# Substitutions in a minibinder against a Flavobacteriales single-stranded DNA-binding protein

The target is a single-stranded DNA-binding protein from Flavobacteriales, or possibly one domain of it: MDIIGNIYSREAAEQKTETFRVQKFMLDASYFDNYTQTNRENFLKMQVKNAGIEKLAAIPDGSRVKVFFSIDGGFYDKGDGTKGHAQNLSAFNFEVIKLAENKPATPAAPAPQETDF

The starting design is a helical minibinder of 92 residues: SNDSEDAKRFLNFLEFVFNPIDDEDFEAVANIINSLARRFPALAARFRTHMQRIKDQLRKVMANGGSEEEVNALENLVAALYTAVEEVAKAQ

This is the structural model for those sequences.
């Protein structure tokens, strides 16, 4: 499966086991709805695993990408006889459409400078 | 036999536990661990010590409000189970 959007944010990568790393990120896949002529918000929490972390690391926040991903979902039994549900959106590859432009860091307000006599 | 295939399915289901741990939803963690044992009884029996350590740590976390050290210990025990089952998934 694939979807186009902008990298909105990312969390720090986490080492879950010696061989398994995961990093969560948010994709802004908001789109223009031609039927209503309005923008529809669509923010997707996704994850990358292992080598995918390095692929995401090459892509700055704000970049527009095509994300290739899979959906994993499962039911589990609760103690009360009902079922819970778990779901992950797992990105495994990226195609960069446009890299974000680097904005200069906003400088900290300068300390008041002493005036020379 | 397809012990390696069952181990891969076990690992895929076990991966669901990490987000609930991060979210401090320890009831979901307990329910997923119990569901693993029901879905994969042979693997749960093979790794009974790992499963029991996770259950014991879960009870401690749930009783004590889940300090950072206690939650990290829980995640480490889950990681140990994952690593142990991963060796079965590789052995064909």
């Amino acid at each position: 499966m694939d979807i186009i959007g902008n990298i909105y944010s990312r969390e720090a990568a986490e080492q879950k086991t010696e061989t398994f790393r995961v990093q969560k990120f948010m994709l802004d896949a908001s789109y223009f709805d031609n039927y209503t002529q309005t923008n529809r918000e669509n923010f997707l929490k996704m994850q990358v695993k292992n080598a995918g972390i390095e692929k995401l690391a090459a892509i700055p926040d704000g970049s527009r990408v095509k994300v290739f991903f899979s959906i994993d979902g499962g039911f589990y039994d609760k103690g009360d006889g009902t079922k819970g549900h778990a779901q992950n959106l797992s990105a495994f590859n990226f195609e960069v459409i446009k890299l974000a432009e680097n904005k200069p860091a906003t400088p900290a307000a300068p300390a008041p400078q002493e005036t020379d006599f | 036999s397809n012990d390696s295939e069952d181990a891969k399915r076990f690992l895929n289901f076990l991966e669901f536990v990490f987000n609930p741990i991060d979210d401090e939803d320890f009831e979901a963690v307990a329910n997923i661990i119990n569901s693993l044992a029901r879905r994969f009884p042979a693997l749960a029996a093979r790794f009974r010590t790992h499963m029991q350590r996770i259950k014991d740590q879960l009870r401690k976390v749930m009783a004590n409000g889940g300090s950072e050290e206690e939650v990290n210990a829980l995640e480490n025990l889950v990681a140990a189970l994952y690593t142990a089952v991963e060796e079965v998934a590789k052995a064909q």

The site lies mostly on the target's β-strands. One side presents Lys16, Thr17 and Phe20, and the other a stretch from Asp72 to Lys78 that includes Gly73, Gly74, Phe75 and Tyr76. Binder helix 1 spans both sides and also meets target Ala86 and Asn88. Helix 2 lies against target Tyr76, and helix 4 against target Thr17.

All structures and changes in binding described here are computed, not measured. Each candidate is made from the best design so far, the incumbent, and compared with it.

## F16Y and F18Q

Binder Phe16 rests on target Asp72, Gly73, Gly74, Ala86 and Asn88, while binder Phe18 lies against target Lys16 and Phe20. This candidate adds a hydroxyl to the first ring and replaces the second with an amide.

The pair is predicted to weaken binding, and the starting design stays. No reliable bound arrangement emerges. Both substitutions add polarity where a hydrophobic ring makes contact, so either could be responsible.

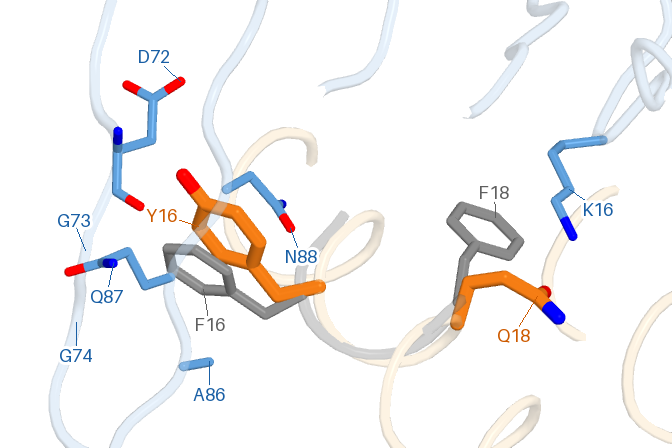
F16Y and F18Q overlaid on the incumbent's pose near target Lys16, Asp72 to Gly74 and Ala86 to Asn88, with old side chains gray, new ones orange and target residues blue. Dashes in these pictures mark polar contacts in a single prediction; the text goes by what most predictions agree on, which may be fewer bonds.

## I32V

Binder Ile32 touches target Tyr76, and valine shortens it by one carbon. The substitution is expected to reduce affinity and is dropped. The complex cannot be modelled with confidence, but the shorter side chain plausibly covers the tyrosine ring less well.

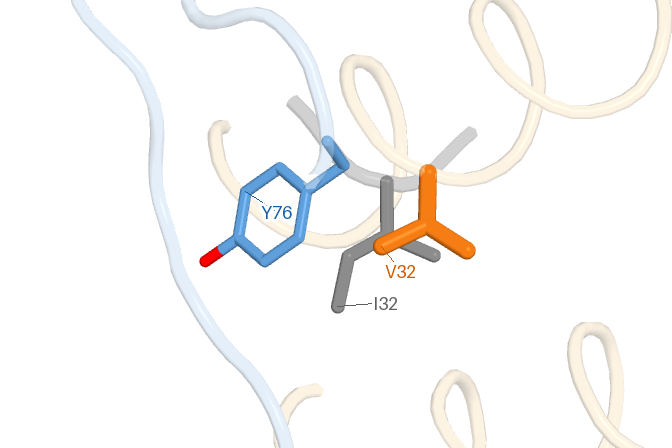
I32V beside target Tyr76.

## F18H and R38H

Histidine replaces both binder Phe18, which meets target Lys16 and Phe20, and binder Arg38, which forms a salt bridge with target Asp77.

The combination is predicted to be very harmful and is rejected, with its placement uncertain. Histidine is more polar than phenylalanine and, unlike arginine, mostly uncharged, so packing and ion pairing may both suffer.

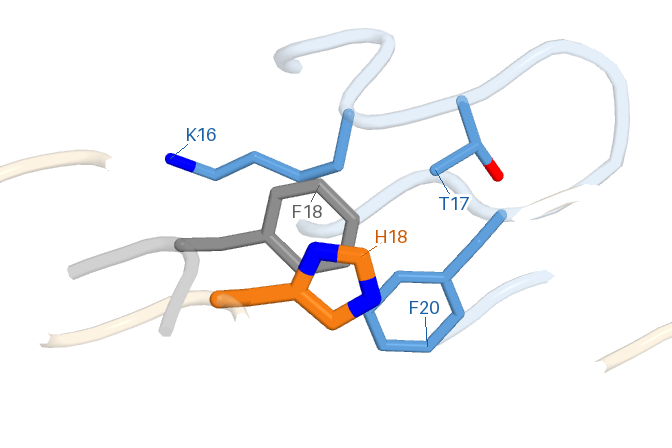
F18H with target Lys16, Thr17 and Phe20.

## F13I and Y82L

Binder Phe13 only grazes target Phe75 and Tyr76, whereas binder Tyr82 sits against target Thr17 and Phe20. Both become aliphatic.

Much weaker binding is predicted, so the incumbent stands. There is no dependable model of the new contacts. Losing the ring at position 82 is a reasonable suspect, although its effect cannot be separated from that of F13I.

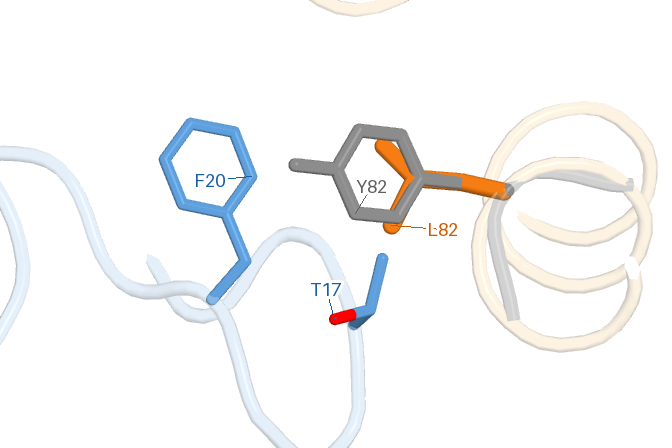
Y82L overlaid on the incumbent's pose, with target Thr17 and Phe20.

## A79H

The methyl group of binder Ala79 contacts target Thr17, and histidine puts a ring there. This is predicted to be harmful, and alanine is retained. The candidate finds no convincing position on the target, perhaps because helix 4 approaches too closely to accommodate the ring.

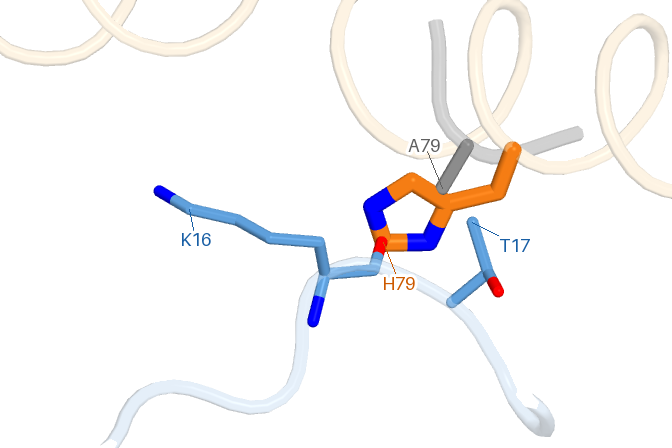
A79H near target Lys16 and Thr17.

## D22E and S35Q

Binder Asp22 forms salt bridges with target Lys16 and Lys24, close to the like charge of Glu14. Binder Ser35 touches target Tyr76 and hydrogen-bonds to the Asp77 backbone. Both side chains are lengthened.

The pair is predicted to be harmless but brings no gain, and is not adopted. Gln35 reproduces the serine's contacts. Glu22 keeps the bridge to target Lys24, loses that to Lys16 and approaches Glu11 as well as Glu14, suggesting some latitude in this charged patch.

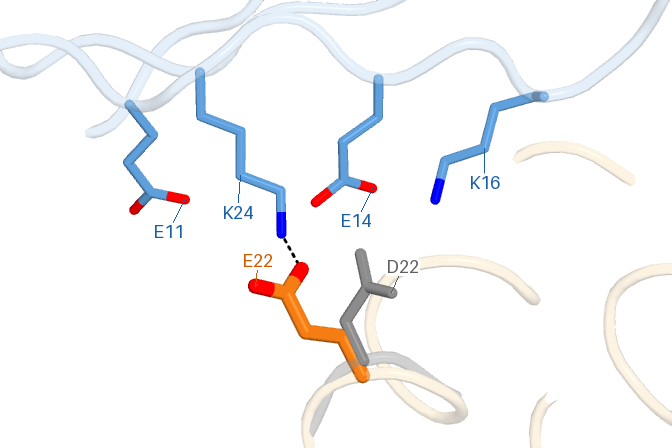
D22E among target Glu11, Glu14, Lys16 and Lys24.

## P20F

Binder Pro20, in helix 1, has no persistent contact with the target. Replacing it with phenylalanine is expected to enhance affinity greatly, and this candidate becomes the incumbent.

The new ring lies against target Tyr76 and Ala86. Nearby, binder Phe16 exchanges target Gly74 for Gln87, and binder Asn19 gains a hydrogen bond to target Gln47. The ring probably covers unused hydrophobic surface, and removing proline may also relax the helix backbone.

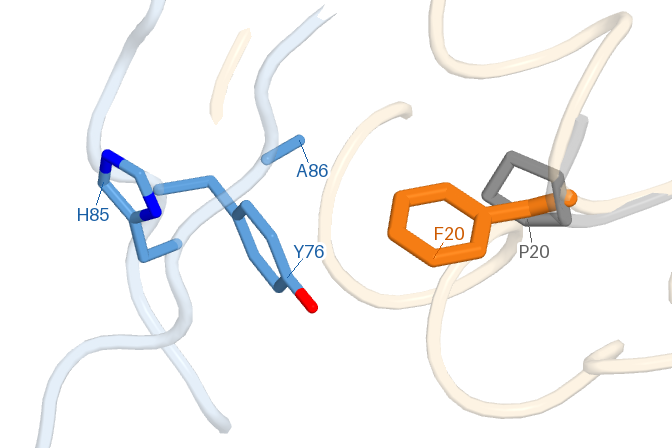
P20F with target Tyr76, His85 and Ala86.

## Y82W

Binder Tyr82, against target Thr17 and Phe20, now becomes tryptophan. The substitution is predicted to strengthen binding and is carried forward.

Trp82 has the same partners, while binder Glu15 gains a hydrogen bond to target Gln47 and binder Phe18 reaches target Thr17. The broader indole likely covers this patch more fully and may help seat helix 1.

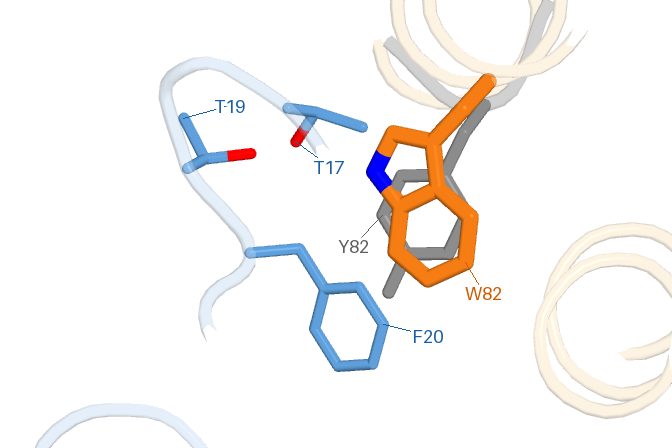
Y82W beside target Thr17, Thr19 and Phe20.

## F16Y and A28M

In the incumbent, binder Phe16 contacts target Asp72, Gly73 and Ala86 to Asn88, and binder Ala28 just brushes target Tyr76. Changing them to tyrosine and methionine is expected to reduce affinity sharply, and neither is kept.

Met28 reaches target Tyr76, but binder Phe20 loses touch with that ring, and Tyr16 no longer meets target Asp72 or Gly73. Both candidates containing F16Y fare poorly, which suggests an ill-fitting hydroxyl, although neither tests it alone.

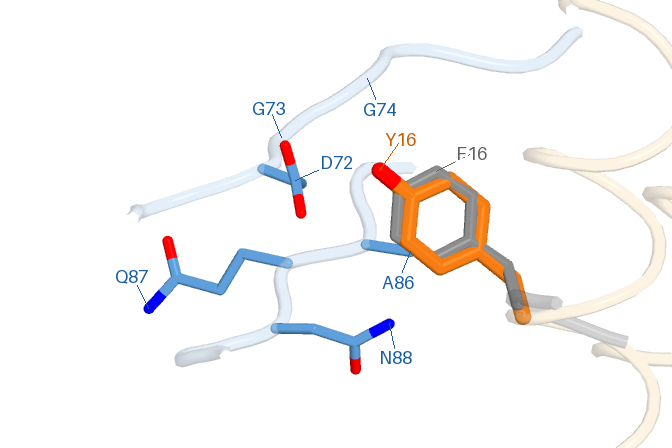
F16Y with target Asp72 to Gly74 and Ala86 to Asn88.

## D3L

Binder Asp3, near the start of helix 1, has no lasting target partner. Leucine here leaves predicted binding essentially unchanged and is not adopted. It makes no steady contact either, as befits a position outside the interface.

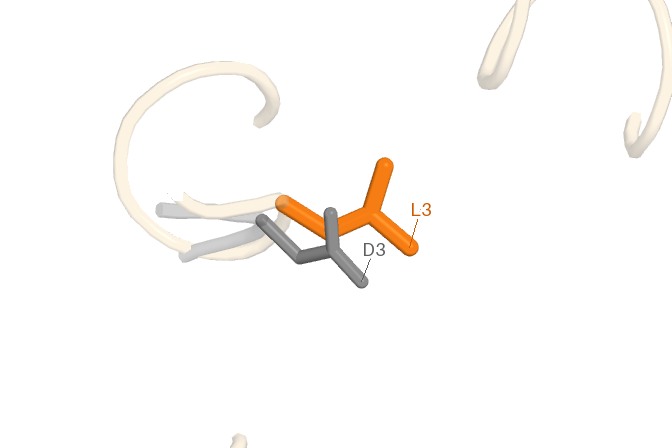
D3L, with no target residue close enough to draw.

## F13Y

Binder Phe13 lightly touches target Phe75, and tyrosine adds a hydroxyl to its ring. The substitution is predicted to be neutral, so the incumbent remains.

Tyr13 hydrogen-bonds to the backbone of target Phe75. That bond may only repay the cost of taking both polar groups away from water.

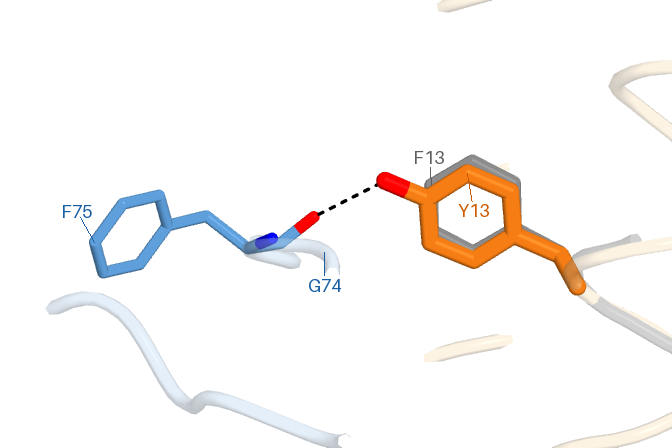
F13Y near target Gly74 and Phe75.

## E75T

Binder Glu75 forms a salt bridge with target Lys16 but also lies near target Glu14. Threonine removes the charge.

Predicted affinity hardly moves, and glutamate stays. Thr75 has no stable target contact, so the lost attraction may be small or offset by relief from repulsion.

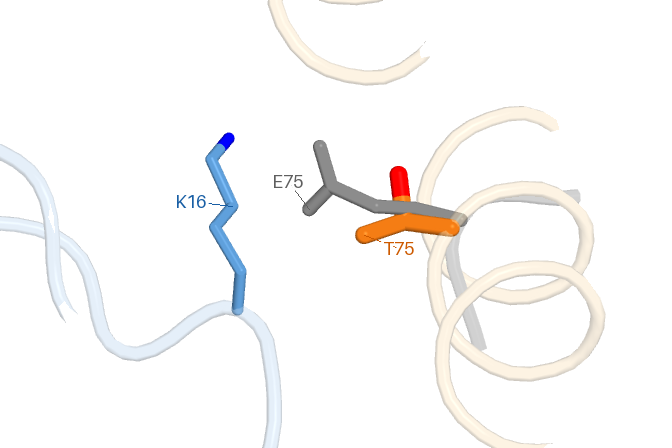
E75T beside target Lys16.

## N12M and F13Y

Binder Asn12, which has no steady partner, becomes methionine, and binder Phe13, at the edge of target Phe75, again becomes tyrosine. Together they are predicted to be helpful, and both enter the incumbent.

Met12 lies across target Asp72 and Gly73. Tyr13 makes its backbone hydrogen bond and now also rests on target Gly74 and Phe75. In exchange, binder Phe16, Asn19 and Asp22 lose their respective contacts with target Asp72, Gln47 and Lys24.

Since F13Y alone is neutral, the gain appears to require Met12, by itself or in cooperation with Tyr13. Glycines leave a strand's backbone exposed, and a flexible methionine may suit that flat surface.

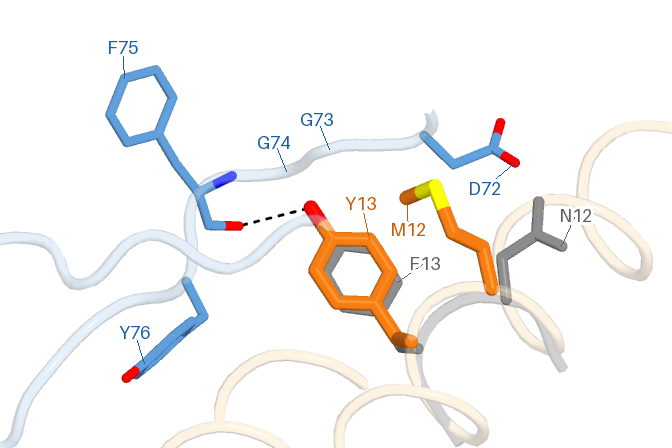
N12M and F13Y along target Asp72 to Tyr76.

## F16K and F18Y

Binder Phe16 now contacts target Gly73 and Ala86 to Asn88, and binder Phe18 contacts target Lys16, Thr17 and Phe20. Lysine and tyrosine take their places.

A large loss of affinity is predicted, and the candidate is discarded. Its binding geometry is unresolved. Burying a charge at position 16 is probably costly, although the hydroxyl at position 18 may contribute.

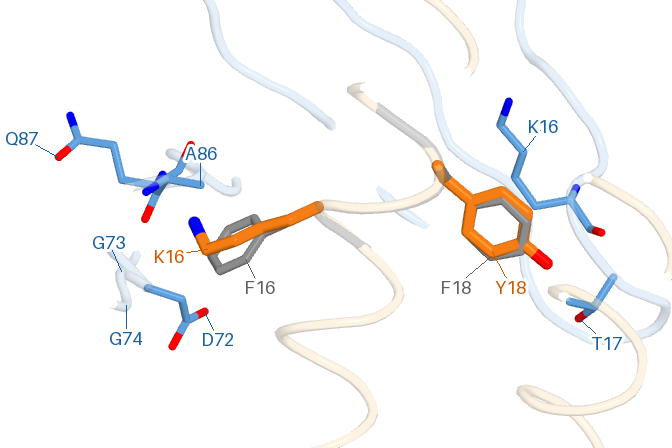
F16K and F18Y with target Lys16, Thr17, Asp72 to Gly74, Ala86 and Gln87.

## F18E

Here binder Phe18 changes alone, placing an acid where its ring meets target Lys16, Thr17 and Phe20. Binding is predicted to weaken, and phenylalanine is retained.

Glu18 touches only target Lys16. Binder Asp22 regains its bridge to target Lys24, and binder Asn31 hydrogen-bonds to the target Gly79 backbone, but these apparently cannot replace the ring's nonpolar contacts.

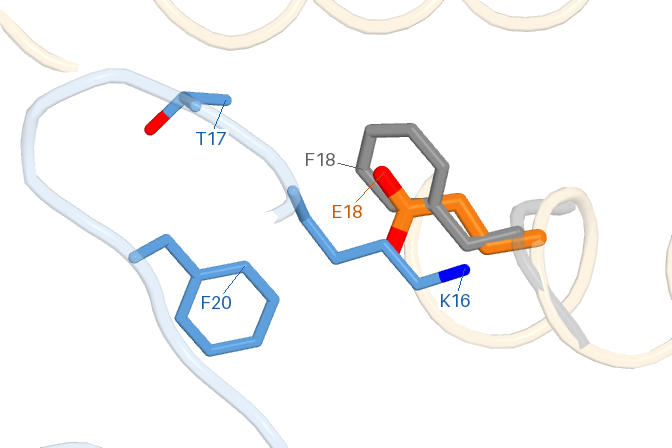
F18E with target Lys16, Thr17 and Phe20.

## I32E

Binder Ile32, against target Tyr76, becomes glutamate. This is predicted to be strongly harmful, and the incumbent is unchanged.

Glu32 still touches the ring, but binder Tyr13 loses its contact with target Gly74 and its hydrogen bond to Phe75. Taken with I32V, the result suggests that position 32 needs both nonpolar character and sufficient bulk.

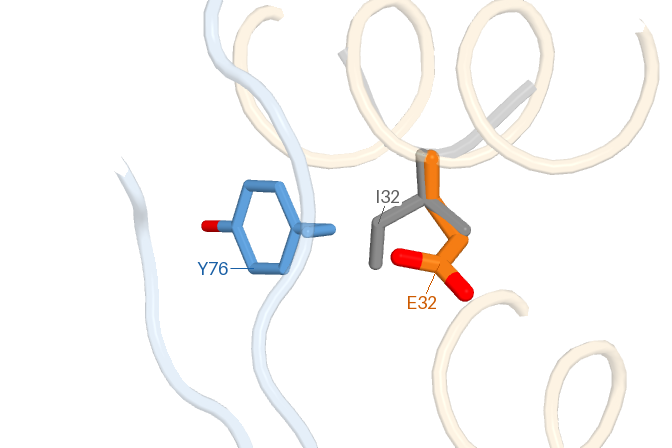
I32E beside target Tyr76.

## A45R and E75S

Binder Ala45, in helix 3, has no regular target contact, while binder Glu75 pairs with target Lys16. Substituting arginine and serine is predicted to be harmless, with no advantage, and neither is adopted. Neither new residue steadily engages the target, again suggesting that this salt bridge is dispensable.

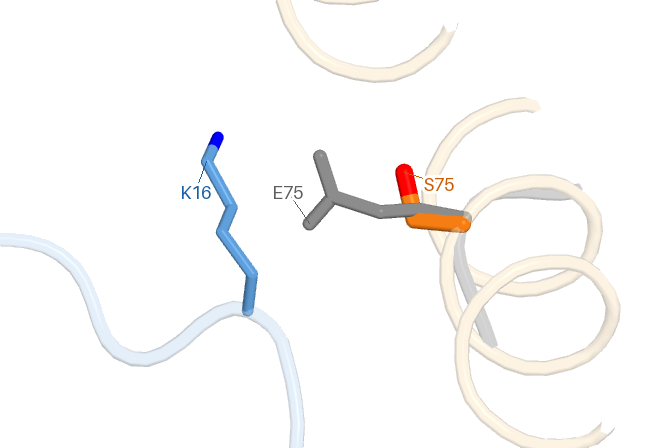
E75S near target Lys16.

## The resulting design

The best design carries N12M, F13Y, P20F and Y82W. Its interface is modelled with confidence, and it is predicted to bind much more strongly than the starting design.

Its sequence is: SNDSEDAKRFLMYLEFVFNFIDDEDFEAVANIINSLARRFPALAARFRTHMQRIKDQLRKVMANGGSEEEVNALENLVAALWTAVEEVAKAQ

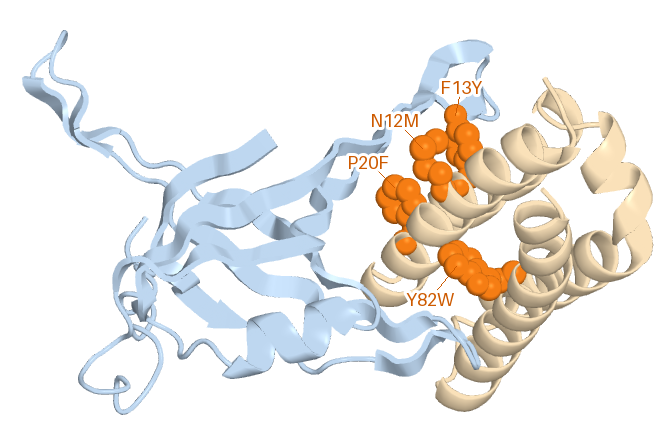
The whole final complex, with the target pale blue, the binder pale orange and side chains that differ from the start as orange spheres.

## What this target wants from a binder

The predictions favor large, mostly nonpolar side chains laid across the target's strands. On one side, binder Met12, Tyr13, Phe16 and Phe20 cover target Asp72 to Phe75 and Ala86 to Asn88, with the largest gain coming from position 20, while binder Ile32 meets target Tyr76. On the other, aromatic binder residues Phe18 and Trp82 cover target Thr17 and Phe20, and position 79 is better left small.

Polar contacts accompany this core: binder Glu15 with target Gln47 and Lys49, binder Asn19 with target Lys24 and Asn88, and binder Arg38 with target Asp77. Their individual worth is untested. Binder positions 3, 22, 35, 45 and 75 tolerate the substitutions tried.

The predictions disfavor an acid at binder position 18 or 32, a shorter side chain at 32 and histidine at 79. Less certainly, because the evidence comes from paired substitutions, they also argue against added polarity at 16 and loss of the ring at 82.